Side-chain replacements in a minibinder against GrpE

The target is the protein GrpE from an unclassified Lactococcus, possibly a single domain of it: MSEEMKEEVKNEAVGNEEVVDVAEDLTEEALEGIVEDEVSELVEAQNLAKEFEDKYLRVNAEMQNIQRRANEERLTLVKYRSQDLAKKIFPSLDNLERALAVEGLTEDVKKGLEMVQESLLAGLKEEGIEEVATENFDHNFHMAVQTVPADEEHPADSIVQVFQKGYQLHERLLRPAMVVVAQ

The starting design is a minibinder of 63 residues: QAEEALLEVMETAVKALIKLLRSRDDDDDDDDDDEERAREQFLNAMQALDQFLQQIIREAESQ

Modelled complex:
């Protein structure tokens, strides 16, 4: 019976030697009761330790889940942080394109507007924003604002003209392209 | 004269954009005021540019 442990069975200040002194006066039946009490206290302590371990593991797992979700949300926020600014720039890009189509611009003005346009587009691309492709009509990315009859140069469902460019940020559509579609 | 003002506004807008992109890439995230200030400067420069662009467009449309 390796009952190392007992709760301080008689008094808190007593060490092992003091317990031994008291045990010298005890009957065999009393000694068996003391050992049985110590085993019961050990089992209760083991059960309590397991309960705390289970609670600790649960809390730790919950903390890890919270941290993982927070990191995933942070990465998403960083990935799309330029969305709101880009949407404010799109009207300026539209105006730049219209202004560049004006005849009679001096070479200095035209060159300056082209440099601004290139800089804005490069900055948007650096942030992950690109123009929507307009090779084939796709209702997920394009808005058909006008239709014209199909002919040999423009078969049905082809894009004839782009009235307004669309933009996307990675896989998220920020603004559809407005196009003229054949048929 | 008006052309020189437009060119200056264009240059200001490009410089403000470059500054804003650099402030967003900086690892020092404690200074949200610098990024916000750069954002405001850029949007103000773009607004000024838009006024000139709309003038150019209106003149072309009115003939």
């Amino acid at each position: 019976m390796s009952e190392e442990m007992k709760e301080e069975v008689k008094n808190e200040a007593v060490g092992n030697e003091e317990v031994v002194d008291v045990a010298e006066d005890l009957t065999e039946e009393a000694l068996e009761g003391i050992v049985e009490d110590e085993v019961s206290e050990l089992v209760e302590a083991q059960n309590l330790a397991k309960e705390f371990e289970d609670k600790y593991l649960r809390v730790n797992a919950e903390m890890q889940n919270i941290q993982r979700r927070a990191n995933e949300e942070r990465l998403t926020l960083v990935k799309y942080r330029s969305q709101d600014l880009a949407k404010k720039i799109f009207p300026s890009l539209d105006n730049l394109e219209r202004a560049l189509a004006v005849e009679g611009l001096t070479e200095d003005v035209k060159k300056g507007l082209e440099m601004v346009q290139e800089s804005l587009l490069a900055g948007l691309k650096e942030e992950g924003i690109e123009e929507v492709a307009t090779e084939n009509f796709d209702h997920n990315f394009h808005m058909a604002v006008q239709t014209v009859p199909a002919d040999e140069e423009h078969p049905a469902d082809s894009i004839v003209q782009v009235f307004q460019k669309g933009y996307q940020l990675h896989e998220r559509l920020l603004r559809p392209a407005m196009v003229v579609v054949a048929q | 004269q008006a052309e020189e003002a437009l060119l200056e506004v264009m240059e200001t807008a490009v410089k403000a954009l470059i500054k804003l992109l650099r402030s967003r890439d900086d690892d020092d995230d404690d200074d949200d005021d610098d990024e916000e200030r750069a954002r405001e400067q850029f949007l103000n420069a773009m607004q000024a540019l838009d006024q000139f662009l709309q003038q150019i467009i209106r003149e072309a449309e009115s003939q």

The site is mostly helical and runs from Arg81 to Glu127 of the target, so any residue with a lower number belongs to the binder. The site's hydrophobic surface includes Leu85, Ile89, Leu96, Val109, Leu113, Val116 and Leu120, with charged residues such as Arg81, Lys88, Arg98, Asp108 and Glu127 among and around them. The binder's first helix lies mainly along target residues 106 to 127, and its second mainly along residues 85 to 102.

All structures and outcomes described here are computational predictions, not experimental measurements. Each mutant is made from, and compared with, the best design so far, called the reference. At first this is the starting design.

1. M46F is disfavored by the calculation. Met46, in the binder's second helix, rests against target Leu120, but the mutant cannot be placed reliably, so there are no new contacts to compare. A flexible methionine may fit a space that a rigid aromatic ring does not.

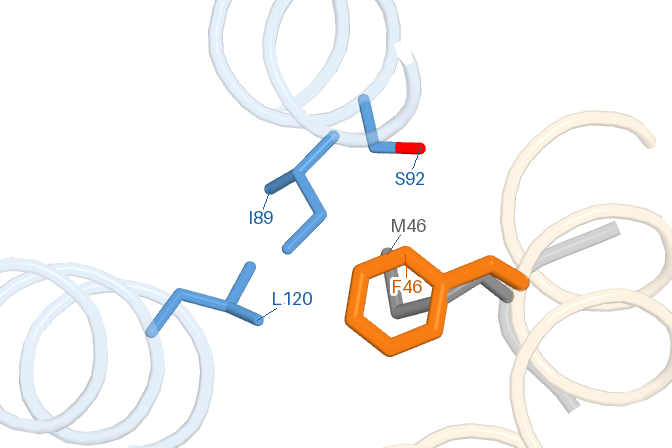
M46F beside target Ile89, Ser92 and Leu120, with the old side chain in gray, the new one in orange and target residues in blue. The close-ups each come from a single predicted structure, whose polar contacts are dashed; the text goes by what most predictions agree on, which may be fewer bonds.

2. L49I is predicted to be strongly deleterious. Leu49, in the second helix, only grazes target Val116, and with isoleucine the binding mode becomes uncertain. So faint a contact does not explain the loss. Isoleucine branches next to the backbone and suits helices less well than leucine, so the cause may lie within the binder.

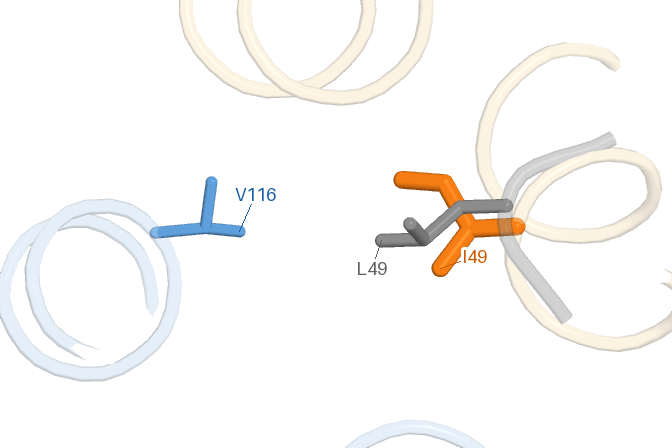
Close-up of L49I with target Val116.

3. With F42W, the modelled interface deteriorates sharply. Phe42 of the second helix sits against three aliphatic target residues, Leu85, Ile89 and Leu120, a natural setting for a nonpolar ring. The mutant yields no dependable complex, which suggests that the larger indole does not fit there.

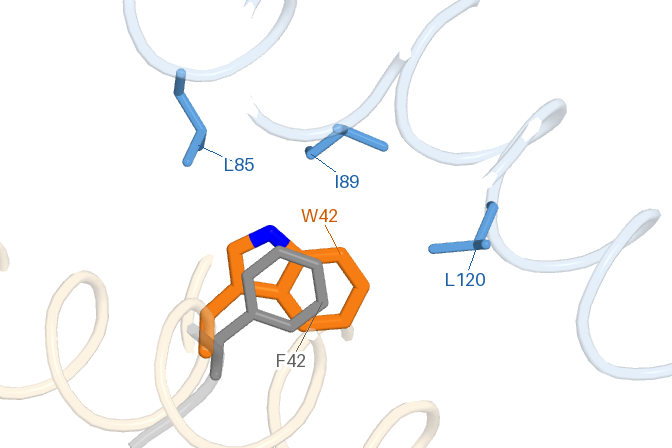
F42W shown with target Leu85, Ile89 and Leu120.

4. L17F is expected to enhance affinity greatly. Leu17, in the first helix, touches only target Leu120, whereas phenylalanine also reaches Ser119 and Gly123. Glycine has no side chain and leaves a hollow on a helix surface, which the flat ring plausibly covers. Elsewhere, binder Arg24 gains a salt bridge to target Glu127, and binder Leu43 loses contact with target Leu85. This mutant becomes the reference.

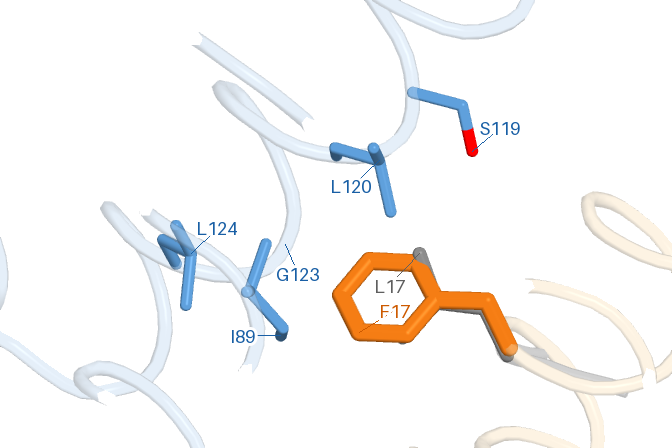
L17F among target Ile89, Ser119, Leu120, Gly123 and Leu124.

5. R24D ranks far lower than the reference. Arg24, in the first helix, lies against target Arg81 despite their like charges and forms backbone hydrogen bonds with it. It also hydrogen-bonds to target Ser82 and pairs with Glu127. Aspartate keeps only a marginal contact with Arg81, and binder Leu7 loses touch with target Asp108. Removing a like-charge pair looks attractive, but the short acid apparently cannot replace arginine's reach and polar bonds.

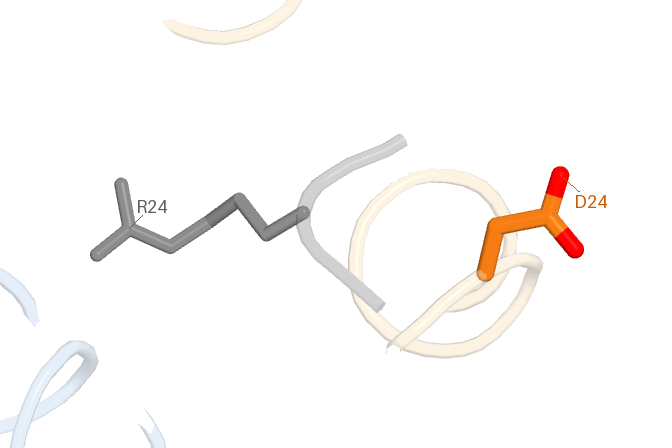
R24D with the old binder laid onto the new pose, where no target residue is near enough to be drawn.

6. The calculation strongly disfavors I57D. Ile57, late in the second helix, lies against target Asn95, Arg98 and Ala99, and the mutant has no trustworthy placement. Although an acid could in principle pair with Arg98, this position probably needs nonpolar bulk against the alanine and the carbon portions of its neighbors.

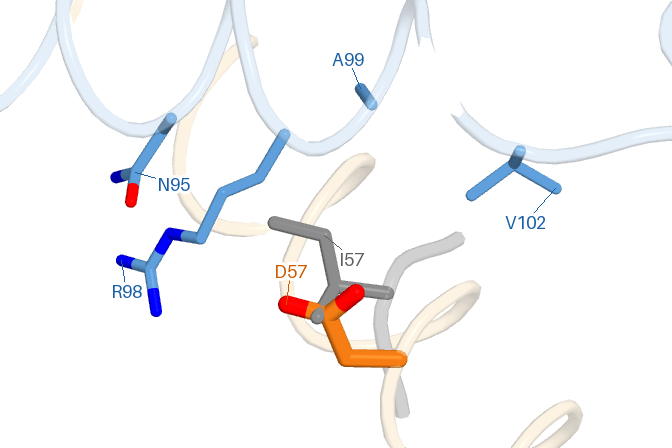
I57D, with the mutant laid onto the earlier design's pose, near target Asn95, Arg98, Ala99 and Val102.

7. L20W is predicted to be neutral. At this first-helix position, both leucine and tryptophan touch target Leu85, and binder Leu43 regains its contact with that residue. The larger ring seems to have room but finds no additional partner. The reference keeps Leu20.

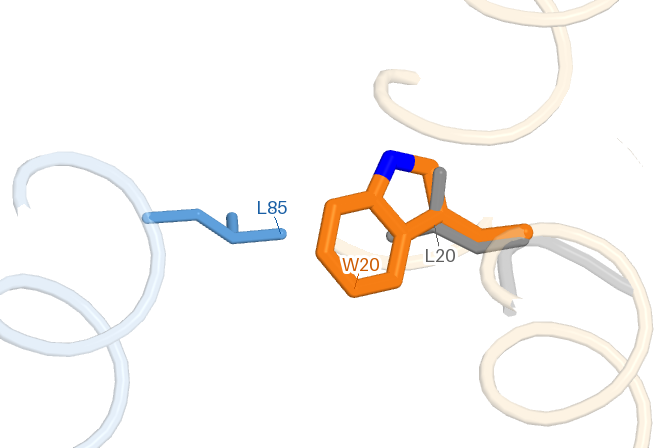
Close-up of L20W with target Leu85.

8. V14Y is expected to reduce affinity substantially. Val14, in the first helix, meets target Val116 and Ser119, while tyrosine retains only Ser119. Binder Leu43 recovers target Leu85, but binder Glu3 loses its hydrogen bond and packing with target Thr106, and Leu7 leaves Asp108. The bulky ring may be levering the start of the helix away from the target.

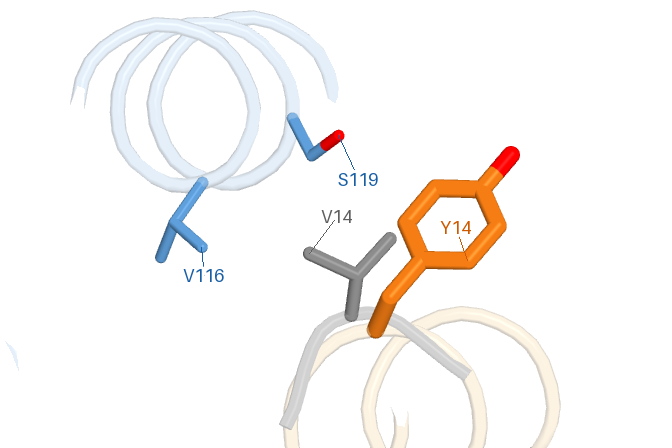
V14Y beside target Val116 and Ser119.

9. F42Y ranks much lower. Tyrosine touches the same target residues as phenylalanine: Leu85, Ile89 and Leu120. However, binder Met46 loses Leu120, and binder Arg39 moves away from the like charge of target Lys88. The added hydroxyl gains no hydrogen bond to the target, so the likely cost is a polar group crowded into hydrophobic surroundings.

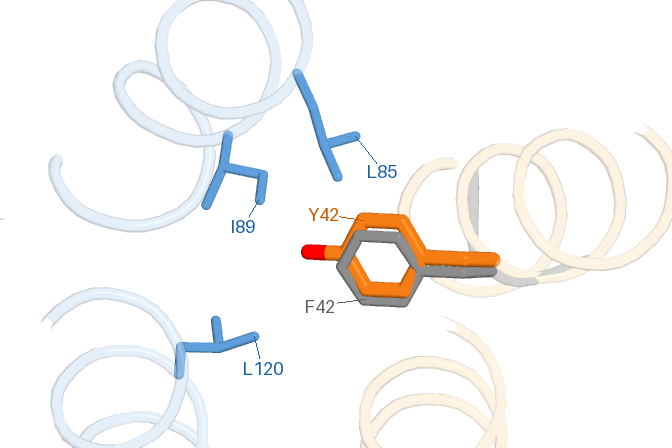
F42Y shown with target Leu85, Ile89 and Leu120.

10. For E3F, the predicted effect is highly deleterious. Glu3, at the start of the first helix, hydrogen-bonds to target Thr106 and contacts Val109, though it lies near the like charge of Asp108. Phenylalanine gives up Thr106 and settles against Val109 and Leu113, and the binder shifts. Binder Leu7 trades target Asp108 for Gly112, Phe17 gains Leu85 and Ile18 gains Gly123, while Leu6 loses Val109 and Met10 loses Gly112. The glutamate may help hold the helix in register, a role that new hydrophobic contacts do not seem to replace.

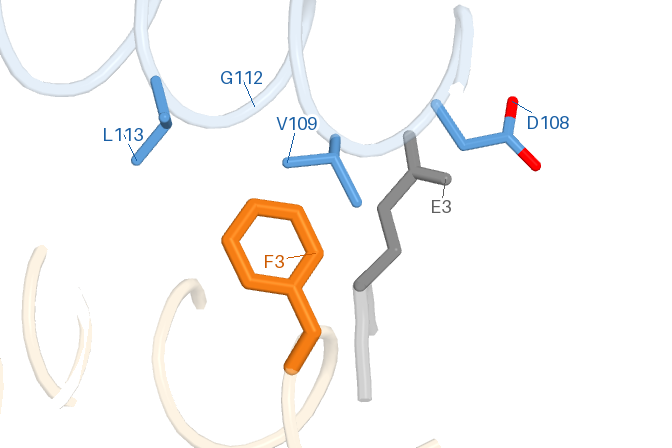
E3F, with the old binder laid onto the new pose, near target Asp108, Val109, Gly112 and Leu113.

11. M10A is favored by the calculation. Met10, in the first helix, contacts target Val109, Gly112, Leu113 and Val116, whereas alanine just brushes Gly112 and Val116. The gains appear elsewhere: binder Phe17 reaches target Ile89 and binder Leu49 now packs properly against Val116, although the salt bridge from Arg24 to target Glu127 is lost. Methionine may have been acting as a spacer, so that trimming it lets both helices seat more closely. The reference now carries M10A/L17F.

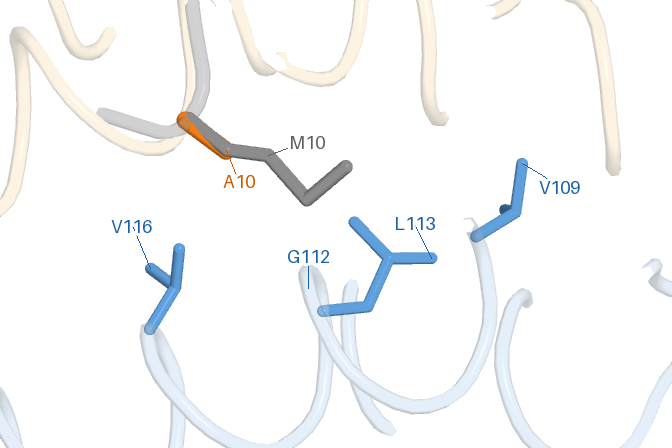
M10A opposite target Val109, Gly112, Leu113 and Val116.

12. F42Y, now made in the Ala10 background, is strongly disfavored by the calculation. The reference's phenylalanine still sits against target Leu85, Ile89 and Leu120, but this time the tyrosine mutant cannot be positioned with confidence. Poor results in two backgrounds strengthen the inference that this patch does not accommodate a hydroxyl.

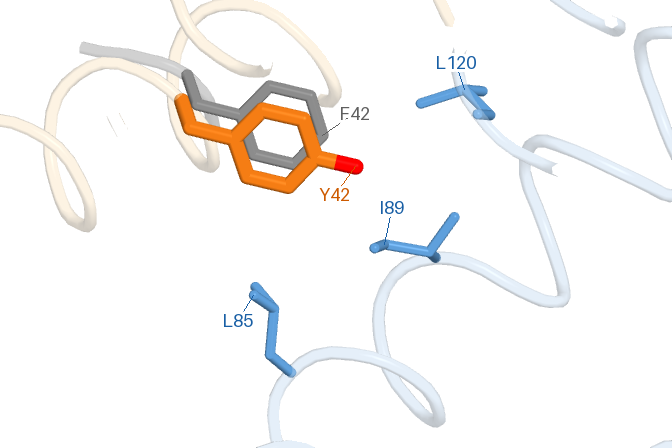
F42Y in the Ala10 background, with target Leu85, Ile89 and Leu120.

13. D50N leaves the ranking essentially unchanged. Asp50, in the second helix, touches target Ser92 and hydrogen-bonds to it, and the similarly shaped asparagine does the same. The negative charge therefore seems dispensable. The reference retains Asp50.

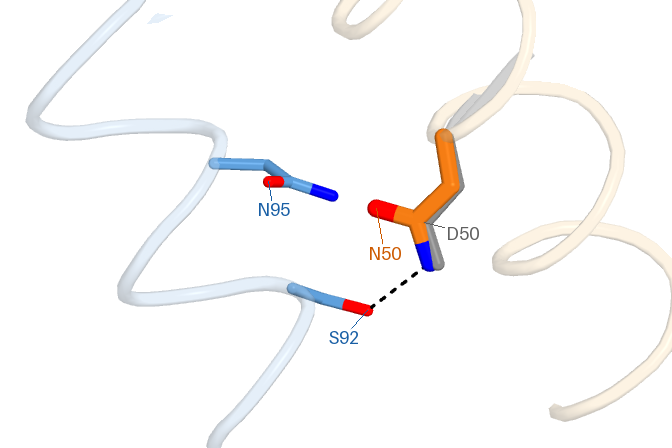
D50N near target Ser92 and Asn95.

14. With M46L, the modelled interface neither improves nor deteriorates appreciably. Leucine exchanges methionine's contact with target Leu120 for contacts with Ile89 and Ser92, while binder Arg24 loses its packing against target Arg81 and a hydrogen bond to that residue's backbone. Together with M46F, this suggests that the position accepts aliphatic side chains of moderate size more readily than a ring. Met46 stays.

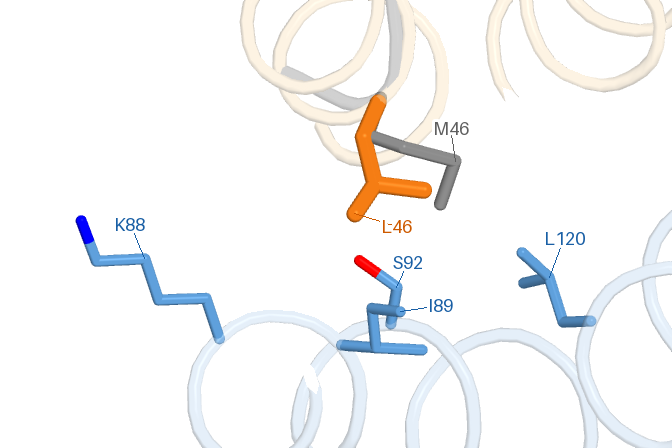
M46L among target Lys88, Ile89, Ser92 and Leu120.

15. The calculation treats D25N as neutral. In the reference, binder Asp25 forms a salt bridge with target Arg81 but also sits near the like charge of Glu127. Asparagine keeps a hydrogen bond to Arg81 and removes the repulsion, so the loss and the gain may cancel. The replacement is not carried forward.

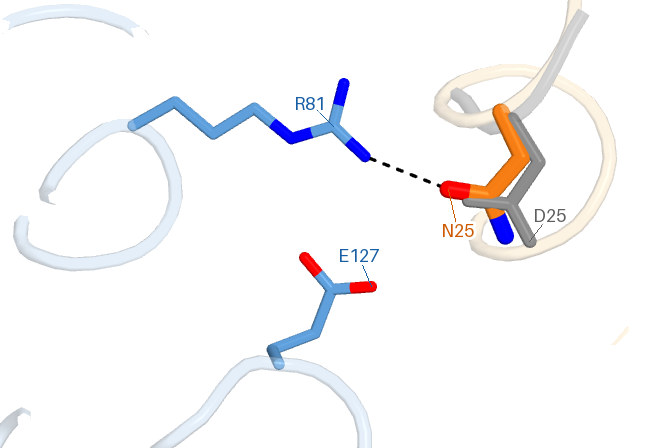
D25N shown with target Arg81 and Glu127.

16. A10H is expected to reduce affinity severely. Ala10 makes only light contact with target Gly112 and Val116, and the histidine mutant gives no reliable binding mode. Alanine outranks both methionine and histidine, which is consistent with a tight space. Histidine's rigid, polar ring would be especially hard to accommodate there.

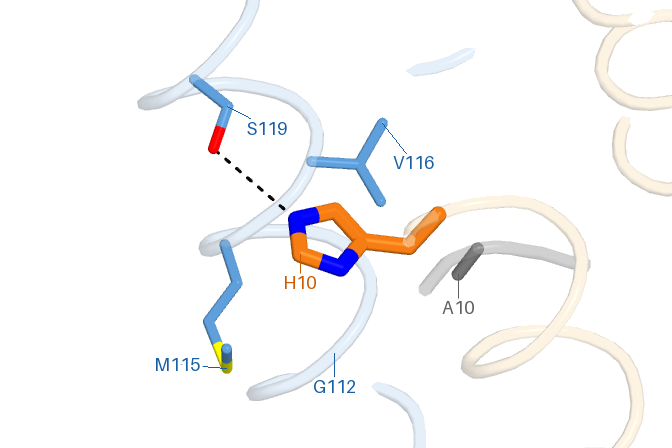
A10H opposite target Gly112, Met115, Val116 and Ser119.

The best design overall is M10A/L17F, which ranks far higher than the starting design and has a confidently predicted interface.

Its sequence is: QAEEALLEVAETAVKAFIKLLRSRDDDDDDDDDDEERAREQFLNAMQALDQFLQQIIREAESQ

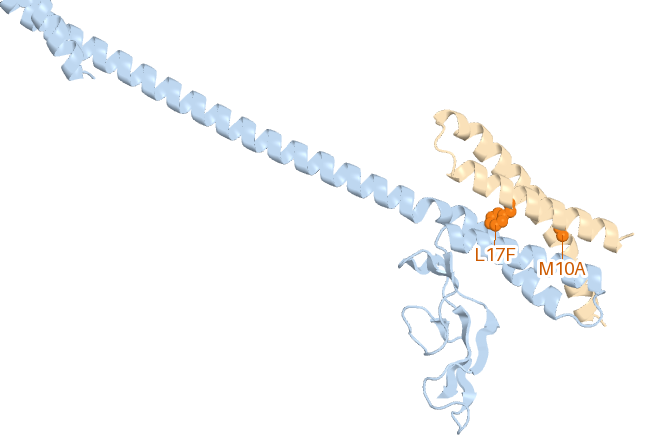
The final complex, with the target in pale blue, the binder in pale orange and the side chains that differ from the start as orange spheres.

Against this target, the predictions favor a hydrophobic center with side chains matched closely to the space available. Binder Phe17 covers target Ile89, Ser119, Leu120 and Gly123, and binder Phe42 meets Leu85, Ile89 and Leu120, where tyrosine and tryptophan are both disfavored. Where the first helix passes target Gly112 and Val116, small residues do best among those tried: alanine at binder position 10 and valine at 14. Along the second helix, the calculation favors methionine or leucine at 46, leucine over isoleucine at 49, and nonpolar isoleucine over aspartate at 57. Binder Leu53, Ile56 and Ala60 extend the contact toward target Val102, but are untested.

At the edges, the predictions favor keeping binder Glu3 for its hydrogen bond to target Thr106, and Arg24 for its bonds to Arg81 and Ser82. Positions 25 and 50 accept either aspartate or asparagine, and position 20 tolerates tryptophan without gain. The changes to avoid are rings at positions 3, 10, 14 and 46, extra bulk or polarity at 42, and a short acid at 24 or 57.